# Reshaping a nanobody against a GIY-YIG domain protein

A glutamate on a β-strand sits at the heart of this site, with polar nanobody side chains gathered around its carboxylate. It belongs to a GIY-YIG domain-containing protein from Pseudomonadota, of which our target may be a single domain. All structures and outcomes here are computed predictions, and none has been measured.

Target sequence: MTNLETDWWVYLVRCSDQSLYTGVTTDLVRRVDEHNGRQPGGARYTRARRPVALVWSERCNSRSEAQRQEAAVRRLSRRQKDRLIDHGDPGVSV

Starting nanobody: QVQLVESGGGSVQAGGSLRLSCAASGSGFYTNSRGWYRQAPGKQRELVAAIYSGGVMAYADFVKGRFTISRDNAKNTVYLQMNSLKPEDTAVYYCKAHTRGGIRGRGDEIYWGQGTQVTVSS

A model of the two together, with the target as the first chain:
């Protein structure tokens, strides 16, 4: 594992209503906690749809790369996002 | 460790085609995704196309159907078929691999190839 402190991730969370939320972060665990209200922050969309679960992620080398990948993922259809999730690994260990 | 080697770059006239290849070597890891990026002089490296472990493909907006990413798992190789090339496609093209270790949650690694030059003249 590279310990660069500036690692970036693009990710999907599944919300309580089964909708998907796409975002970017430097810390997947913290970001999921923010979405779920266990820490300050989060997003208006996920606040209304708690709890959320991390279902997919992709590591990037920079914020710019993560944002570009985020845009590409947002353009995927729901069917494509479901397939991404079904064959992927969320990347967070417990 | 993973090593990525690009090939297939070169010079073509506008409207032409090229097929890039990226062979991956190494063992003891799972490839979460593969992708193609490009960098023109004075510009930031930008996504061209990605293919994920389930076969889902994502493309940058500027591709507009001109390029196709594909994967041959038996050869551990990804391809970028580039059609209808334009002078603005001139760049060094890099392949990327995002791997997960052999134990889930160990941490992710990103690997880059050394790049292959694509030059499109009008």
């Amino acid at each position: 594992m590279t310990n660069l402190e500036t690692d970036w991730w693009v990710y999907l969370v599944r919300c309580s209503d089964q909708s998907l939320y796409t975002g970017v972060t430097t810390d997947l665990v913290r970001r999921v906690d923010e979405h779920n209200g266990r820490q300050p922050g989060g997003a208006r969309y996920t606040r209304a749809r708690r709890p959320v679960a991390l279902v997919w992620s992709e590591r990037c080398n920079s914020r710019s790369e993560a944002q570009r990948q985020e845009a590409a993922v947002r353009r995927l259809s729901r069917r494509q996002k479901d397939r991404l999730i079904d064959h992927g690994d969320p990347g967070v260990s417990v | 460790q993973v090593q990525l080697v690009e090939s297939g770059g070169g010079s073509v006239q506008a409207g032409g085609s090229l097929r890039l290849s990226c062979a991956a070597s190494g063992s003891g890891f799972y490839t979460n995704s593969r992708g193609w990026y490009r960098q023109a002089p004075g510009k930031q490296r930008e996504l061209v196309a990605a293919i994920y472990s389930g076969g889902v493909m994502a493309y940058a907006d500027f591709v507009k159907g001109r390029f196709t990413i594909s994967r041959d798992n038996a050869k551990n190789t990804v391809y970028l078929q580039m059609n209808s090339l334009k002078p603005e496609d001139t760049a060094v093209y890099y392949c990327k691999a995002h791997t997960r270790g052999g134990i889930r949650g160990r941490g992710d690694e990103i690997y880059w190839g050394q790049g292959t030059q694509v030059t499109v003249s009008s």

Numbering is sequential along each chain and follows no antibody scheme. The glutamate is target Glu58, met by binder Asn32 and Ser33 from CDR1 and Lys96 and His98 from CDR3. CDR2 lies against target Trp56, Leu76 and Leu84, while framework residues reach the target helix carrying Ser64, Arg68 and Gln69. Each variant is built on and compared with the reference, meaning the best design so far.

## R100L

R100L, in CDR3, is predicted to be severely damaging and is discarded. Binder Arg100 lies against target Asp89 and hydrogen-bonds to Ser57 and to the backbone of both residues. Leucine's side chain can make no such bonds, and the nanobody can no longer be placed reliably. This polar spot probably suits a hydrogen-bond donor better than a hydrocarbon.

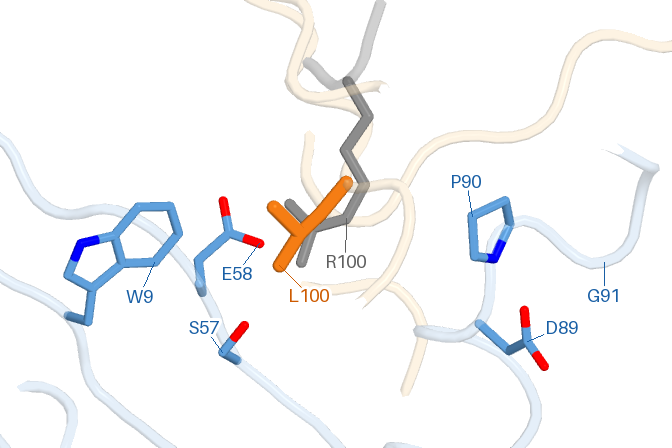
R100L, with the old side chain in gray, the new one in orange and target residues, including Ser57, Glu58 and Asp89, in blue. Each close-up shows one of several predicted models, with close polar atoms joined by dashes; a bond that most other predictions lack is treated as absent in the text.

## Y52N and D108Y

Combining Y52N in CDR2 with D108Y in CDR3 ranks worse, so the reference stands. Binder Tyr52 rests on target Trp56 and Leu84 and hydrogen-bonds to Gln69, while binder Asp108 touches target Trp9 and bonds through its backbone to Arg59. The variant has no convincing binding mode. Either the lost ring at 52 or the added bulk at 108 could be responsible.

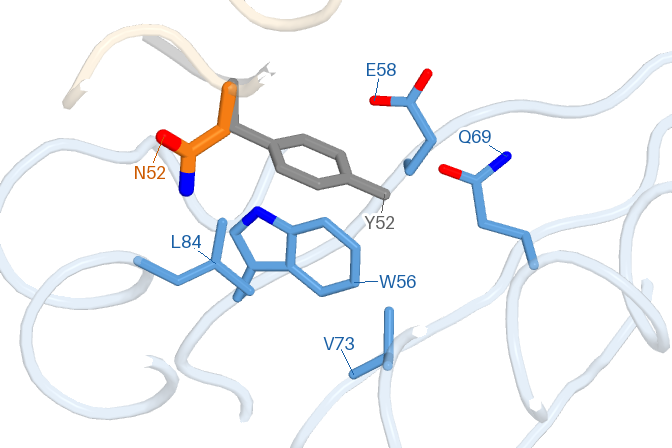
Y52N laid onto the reference pose, near target Trp56, Gln69 and Leu84.

## Y52V and I110W

Y52V with I110W ranks far worse and is dropped. Binder Ile110, in CDR3, fits against target Arg59, Cys60 and Asn61, where tryptophan may be too large. Valine at 52 is hydrophobic, but probably too short to cover target Trp56 and Leu84 as a ring does. With the modelled complex uncertain, neither explanation can be singled out.

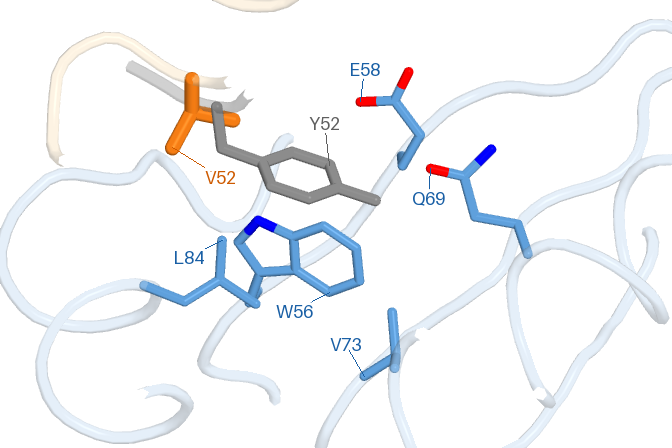
Y52V superimposed on the reference pose, with target Trp56, Val73 and Leu84.

## Y52H and I110T

The pair Y52H and I110T is predicted to be harmful and is not kept. Histidine offers target Trp56 and Leu84 a smaller, more polar ring, and threonine retains isoleucine's branching with less hydrocarbon. Both could erode packing, although the variant's placement is too doubtful to show it.

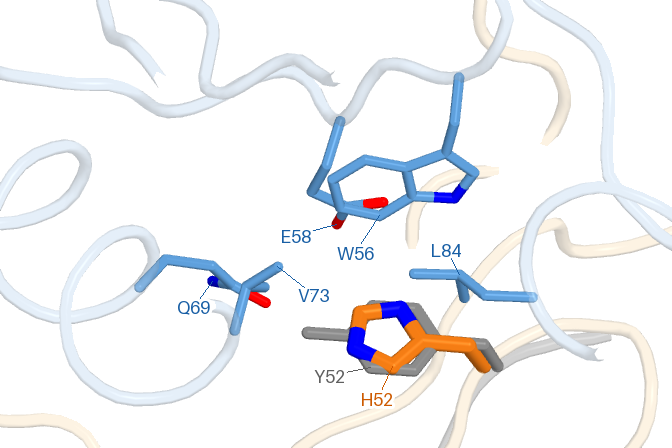
Y52H overlaid on the reference pose, beside target Trp56, Glu58 and Leu84.

## N32S

N32S, alone in CDR1, ranks worse and leaves the reference unchanged. Binder Asn32 hydrogen-bonds to target Glu58 and the backbone of Ser57, whereas serine yields no dependable pose. Its shorter side chain plausibly cannot bridge the same partners, which suggests that reach matters here as well as polarity.

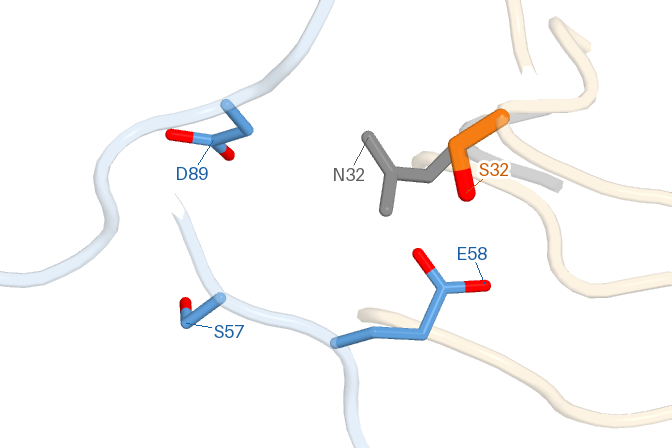
N32S beside target Ser57, Glu58 and Asp89.

## E109I

E109I, in CDR3, is predicted to be tolerated, ranking about level with the reference without replacing it. Binder Glu109 hydrogen-bonds to target Thr2, while the isoleucine only grazes target Arg59. That bond to the target's N-terminal end appears to contribute little, as is common at the rim of an interface.

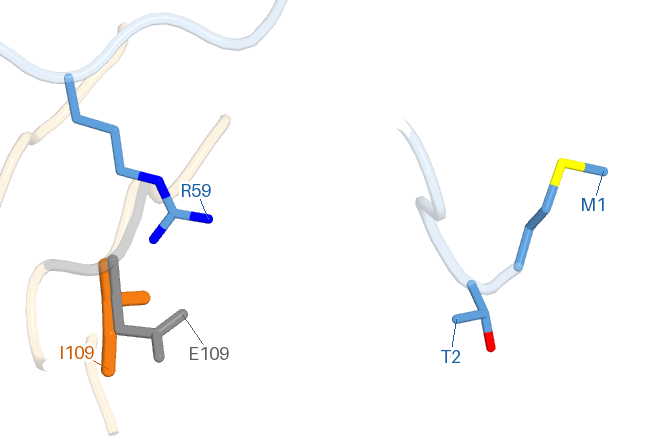
E109I with target Met1, Thr2 and Arg59.

## Y52F and D108T

Together, Y52F and D108T are predicted to be damaging, and the reference is retained. Phenylalanine preserves the ring but lacks the hydroxyl that bonds to target Gln69. Threonine puts a neutral, β-branched residue where the binder backbone meets target Arg59. No trustworthy complex emerges, so this variant cannot tell us which change carries the cost.

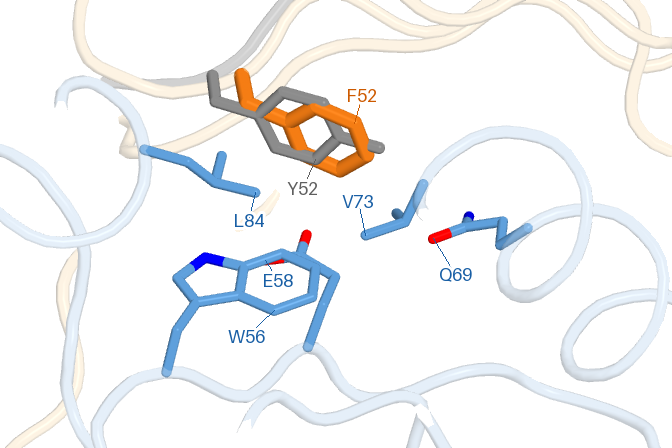
Y52F among target Trp56, Gln69 and Leu84.

## H98N

H98N, in CDR3, is predicted to be advantageous and becomes the reference. Like the histidine, binder Asn98 lies against target Glu58 and hydrogen-bonds to it and to the Arg59 backbone, though it no longer packs against Arg59. The compact amide may satisfy the same partners with less crowding.

The surroundings also adjust. Binder Tyr52 gains contact with target Glu58, and binder Ser53 trades its hydrogen bond to target His87 for packing. Binder Asn32 loses its bond to target Ser57, and binder Lys96 its salt bridge to target Glu58, so the contacts alone do not clearly explain the gain.

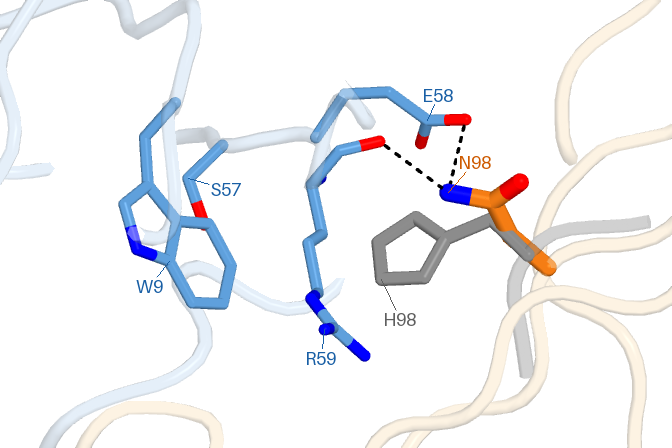
H98N against target Ser57, Glu58 and Arg59.

## M57A and N98Y

With M57A in CDR2 and N98Y in CDR3, the design ranks far worse and is set aside. Binder Met57 only brushes target Leu76 and Gln80, whereas binder Asn98 is bonded directly to the target strand. The variant settles into no credible pose. A bulky tyrosine beside target Glu58 is the likelier cause, though the alanine cannot be excluded.

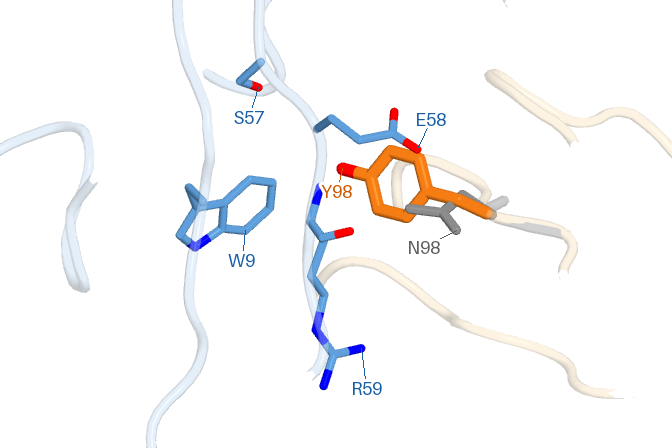
N98Y placed on the reference pose, near target Trp9, Glu58 and Arg59.

## N98F and R104V

N98F with R104V, both in CDR3, ranks worse and is not adopted. The nanobody docks differently, and its Phe98 has no lasting contact to replace the asparagine's bonds to target Glu58 and Arg59. Binder Arg104 lies on target Val92 in the reference, while the valine only skims target Leu54. Losing the polar group at 98 may release the strand, but the substitutions are not tested apart.

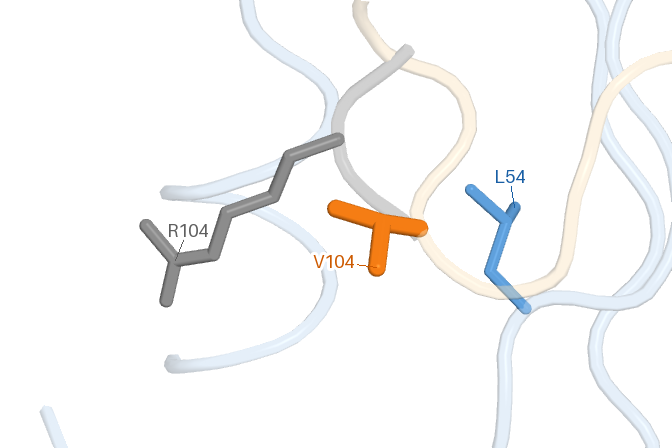
R104V near target Leu54, with the old binder laid onto the new pose.

## F29S and D108Q

F29S in CDR1 with D108Q in CDR3 is predicted to be helpful, and both are carried forward. Binder position 29 has no persistent target contact before or after. Binder Asp108 offers only a main-chain bond to target Arg59. Glutamine keeps this, packs against target Trp9 and Arg59, and adds hydrogen bonds to Asp89 and the backbone of Ser57 and Arg59.

Elsewhere, binder Asn32 gains bonds to the target backbone at Ser57 and Asp89, as binder Ser53 does at target His87. Binder Arg100 gives up its bond to target Ser57 and a salt bridge with Asp89, and binder Tyr52 leaves target Glu58. The contacts point to the longer, neutral Gln108, a sensible neighbour for an acidic patch, but a contribution from F29S remains possible.

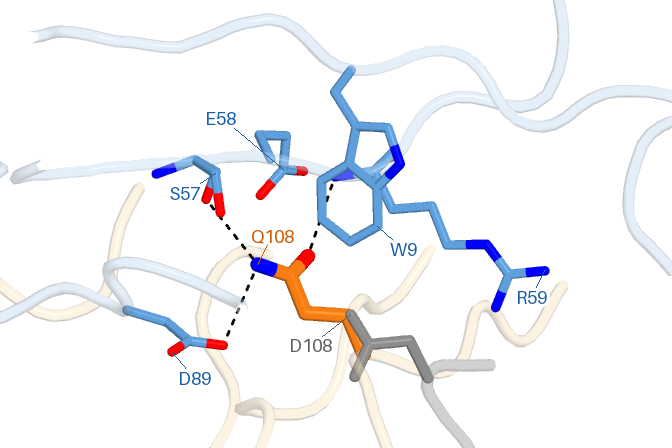
D108Q with target Trp9, Ser57, Arg59 and Asp89.

## Y30S, N32Q, Y52F and M57T

The variant carrying Y30S and N32Q in CDR1 and Y52F and M57T in CDR2 ranks better and takes over as the reference. Binder Gln32 preserves the bonds to target Glu58 and the backbone of Ser57 and Asp89. Binder Phe52 still rests on target Trp56 and Leu84 without the bond to Gln69, so the hydroxyl seems dispensable in this setting. At the periphery, Y30S removes a glancing contact with target His87, and binder Thr57 is about as lightly engaged as the methionine.

CDR3 shifts too: binder Gly102, Ile103 and Arg104 pick up target Asp89, Val92 and Val29, respectively. Binder Lys96 and Arg100 lose bonds to the target backbone, and binder Gln108 leaves target Trp9. No single substitution can be credited.

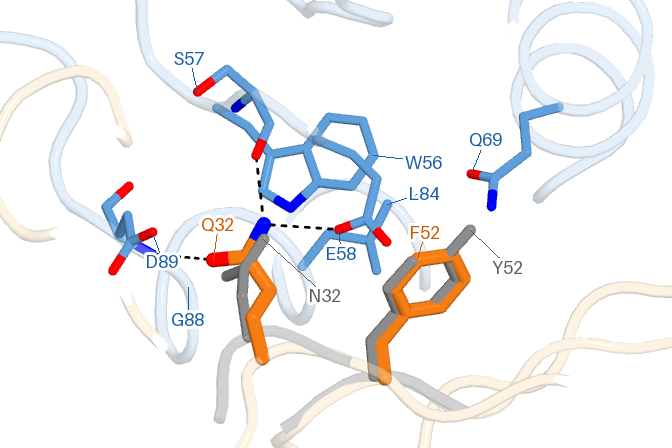
N32Q and Y52F, with target Trp56, Ser57, Glu58, Leu84 and Asp89.

## S53E and G102P

S53E in CDR2 with G102P in CDR3 is predicted to be harmful, and neither is kept. Binder Ser53 hydrogen-bonds to the backbone of target His87, whereas glutamate merely leans on that residue. Binder Gly102 bonds through its backbone to target Asp89, while proline, rigid and lacking an amide hydrogen, makes no stable contact.

Binder Ile103 and Arg104 also lose packing on target Val92, Val29 and Leu54. These losses apparently outweigh the contacts regained by binder Lys96 and Gln108.

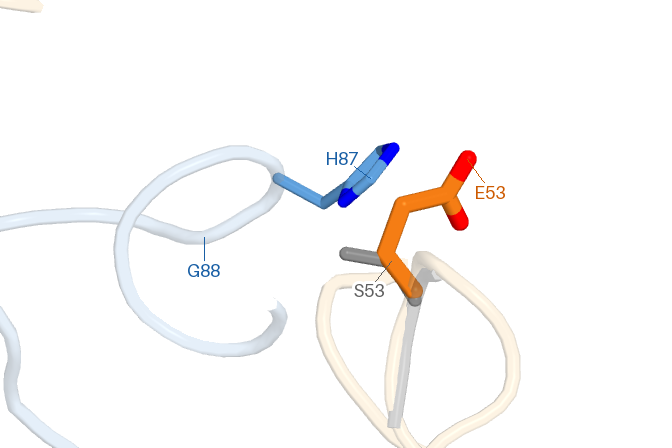
S53E next to target His87 and Gly88.

## V56I and R104Q

V56I in CDR2 plus R104Q in CDR3 ranks worse, so the reference holds. Binder Val56 nestles among target Leu76, Gln80, Arg83 and Leu84, and isoleucine, although larger, loses Arg83. Binder Gln104 keeps the main-chain bonds to target Ser57 and Pro90 and the packing on Leu54, but exchanges Val29 for Val92.

Binder Ile103 meanwhile loses target Val92, and binder Ile110 loses target Asn61, while binder Arg100 and Gln108 recover earlier contacts. Poorer packing spread over several places is a reasonable reading, though either substitution could cause it.

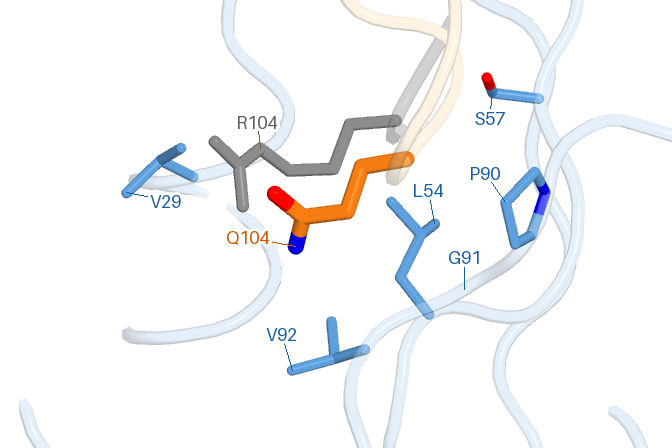
R104Q amid target Val29, Leu54, Pro90 and Val92.

## Q32S

Q32S is predicted to be damaging, and the glutamine stays. Binder Gln32 links target Glu58 with the backbone of Ser57 and Asp89, but serine hardly reaches Glu58. Some CDR3 packing is rearranged, and a new salt bridge from binder Asp61 to target Arg75 evidently does not compensate. As with N32S, serine seems too short for this position.

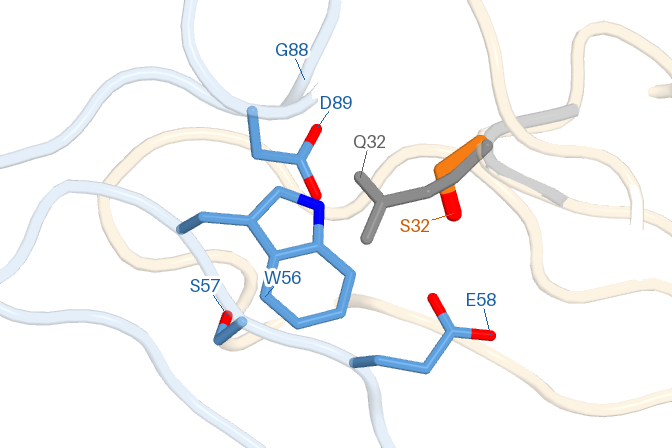
Q32S facing target Ser57, Glu58 and Asp89.

## I110P

I110P ranks far worse and is rejected. Binder Ile110 covers target Arg59, Cys60 and Asn61, and with proline there the complex is no longer well defined. Proline reduces the packing surface, removes a backbone donor and constrains the chain, so it may also distort the base of CDR3.

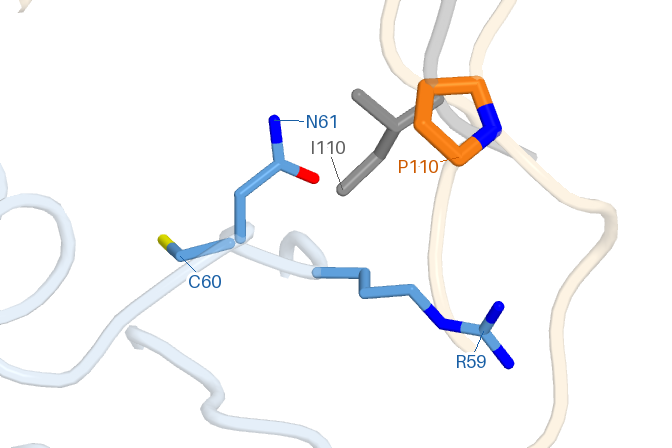
I110P alongside target Arg59, Cys60 and Asn61.

## N98Q

N98Q is predicted to be strongly harmful, so the asparagine remains. Local contacts do not explain this: binder Gln98 keeps the bonds to target Glu58 and the Arg59 backbone, and even adds packing on Arg59.

Further out, binder Gln32 loses its bond to target Asp89, and binder Arg104 loses target Leu54 and Ser57. In exchange, binder Ile103 meets target Leu54 and Val55, and binder Asp61 pairs with target Arg75. The extra methylene may displace the surrounding loops while preserving its own amide's bonds.

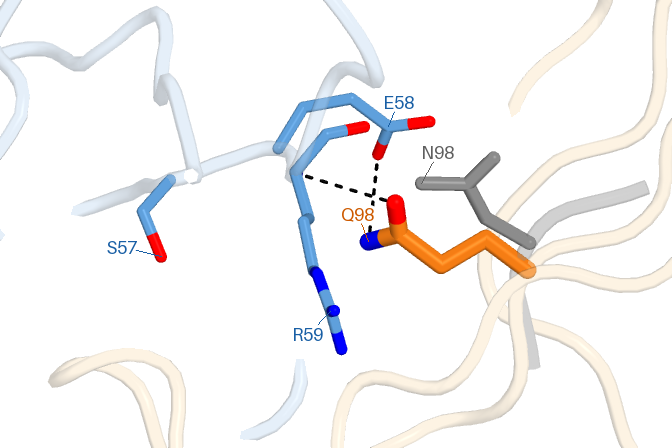
N98Q by target Ser57, Glu58 and Arg59.

## S33T, G54E, T57I and I110D

S33T, G54E, T57I and I110D, spread across the CDRs, together rank far worse and are not retained. In the reference, binder Ser33 bonds to target Glu58, the backbone of binder Gly54 bonds to target Arg83, and binder Thr57 is barely involved. The variant cannot be positioned with any certainty. Putting a charge in place of the packing Ile110 is one suspect, and replacing the flexible CDR2 glycine is another, but their effects cannot be separated.

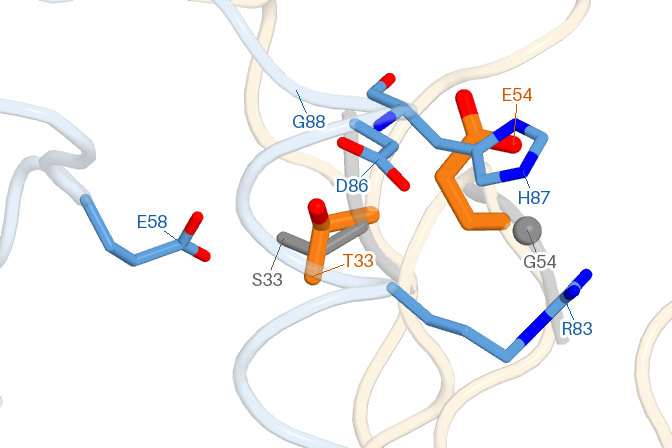
G54E and S33T laid onto the reference pose, with target Glu58, Arg83 and His87.

## The final design

The best design is the one reached with Y30S, N32Q, Y52F and M57T, which also inherits H98N, F29S and D108Q. It ranks far better than the starting nanobody, and its interface is predicted with confidence.

Final sequence: QVQLVESGGGSVQAGGSLRLSCAASGSGSSTQSRGWYRQAPGKQRELVAAIFSGGVTAYADFVKGRFTISRDNAKNTVYLQMNSLKPEDTAVYYCKANTRGGIRGRGQEIYWGQGTQVTVSS

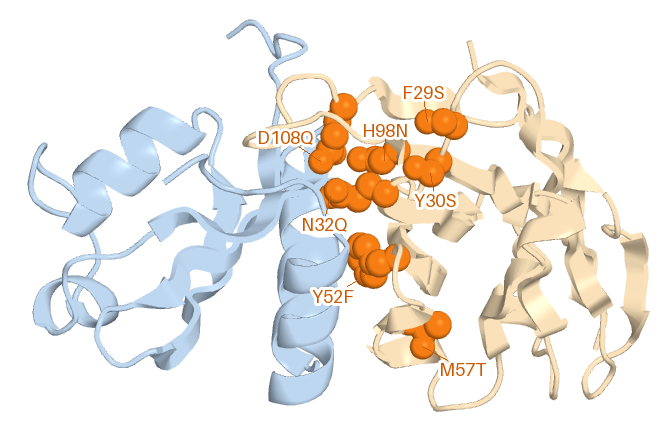
The whole final complex, with the target in pale blue, the binder in pale orange and side chains that differ from the start as orange spheres.

## What this target wants from a binder

The predictions favor neutral polar side chains of suitable length along the target's Ser57–Arg59 strand and the neighbouring Asp89. Binder Gln32, Ser33, Asn98 and Gln108 form that network, much of it directed at target backbone. Position 32 accepts either amide but fares worse with serine. Position 98 gives the clearest lesson in fit: asparagine beats histidine, glutamine ranks far below asparagine, and variants containing phenylalanine or tyrosine also fall behind. At binder position 100, arginine is strongly preferred to leucine.

Around this polar centre, the predictions favor close hydrophobic packing. The binder does best with phenylalanine or tyrosine at 52 over target Trp56 and Leu84, valine at 56 against the target's Leu76–Leu84 stretch, and isoleucine at 110 over target Arg59–Asn61. The evidence for 52 and 56 comes only from combined substitutions, as does the case for keeping binder Ser53, Gly54, Gly102 and Arg104. Binder framework residues such as Tyr37, Gln44 and Trp112 extend the interface but are untested.

Binder positions 29, 30, 57 and 109 appear to leave room for change. The changes to avoid, on these predictions, are replacing the central hydrogen-bonding groups with hydrocarbon, enlarging position 98, giving up the six-membered ring at 52, and placing proline in the contacting stretches of CDR3.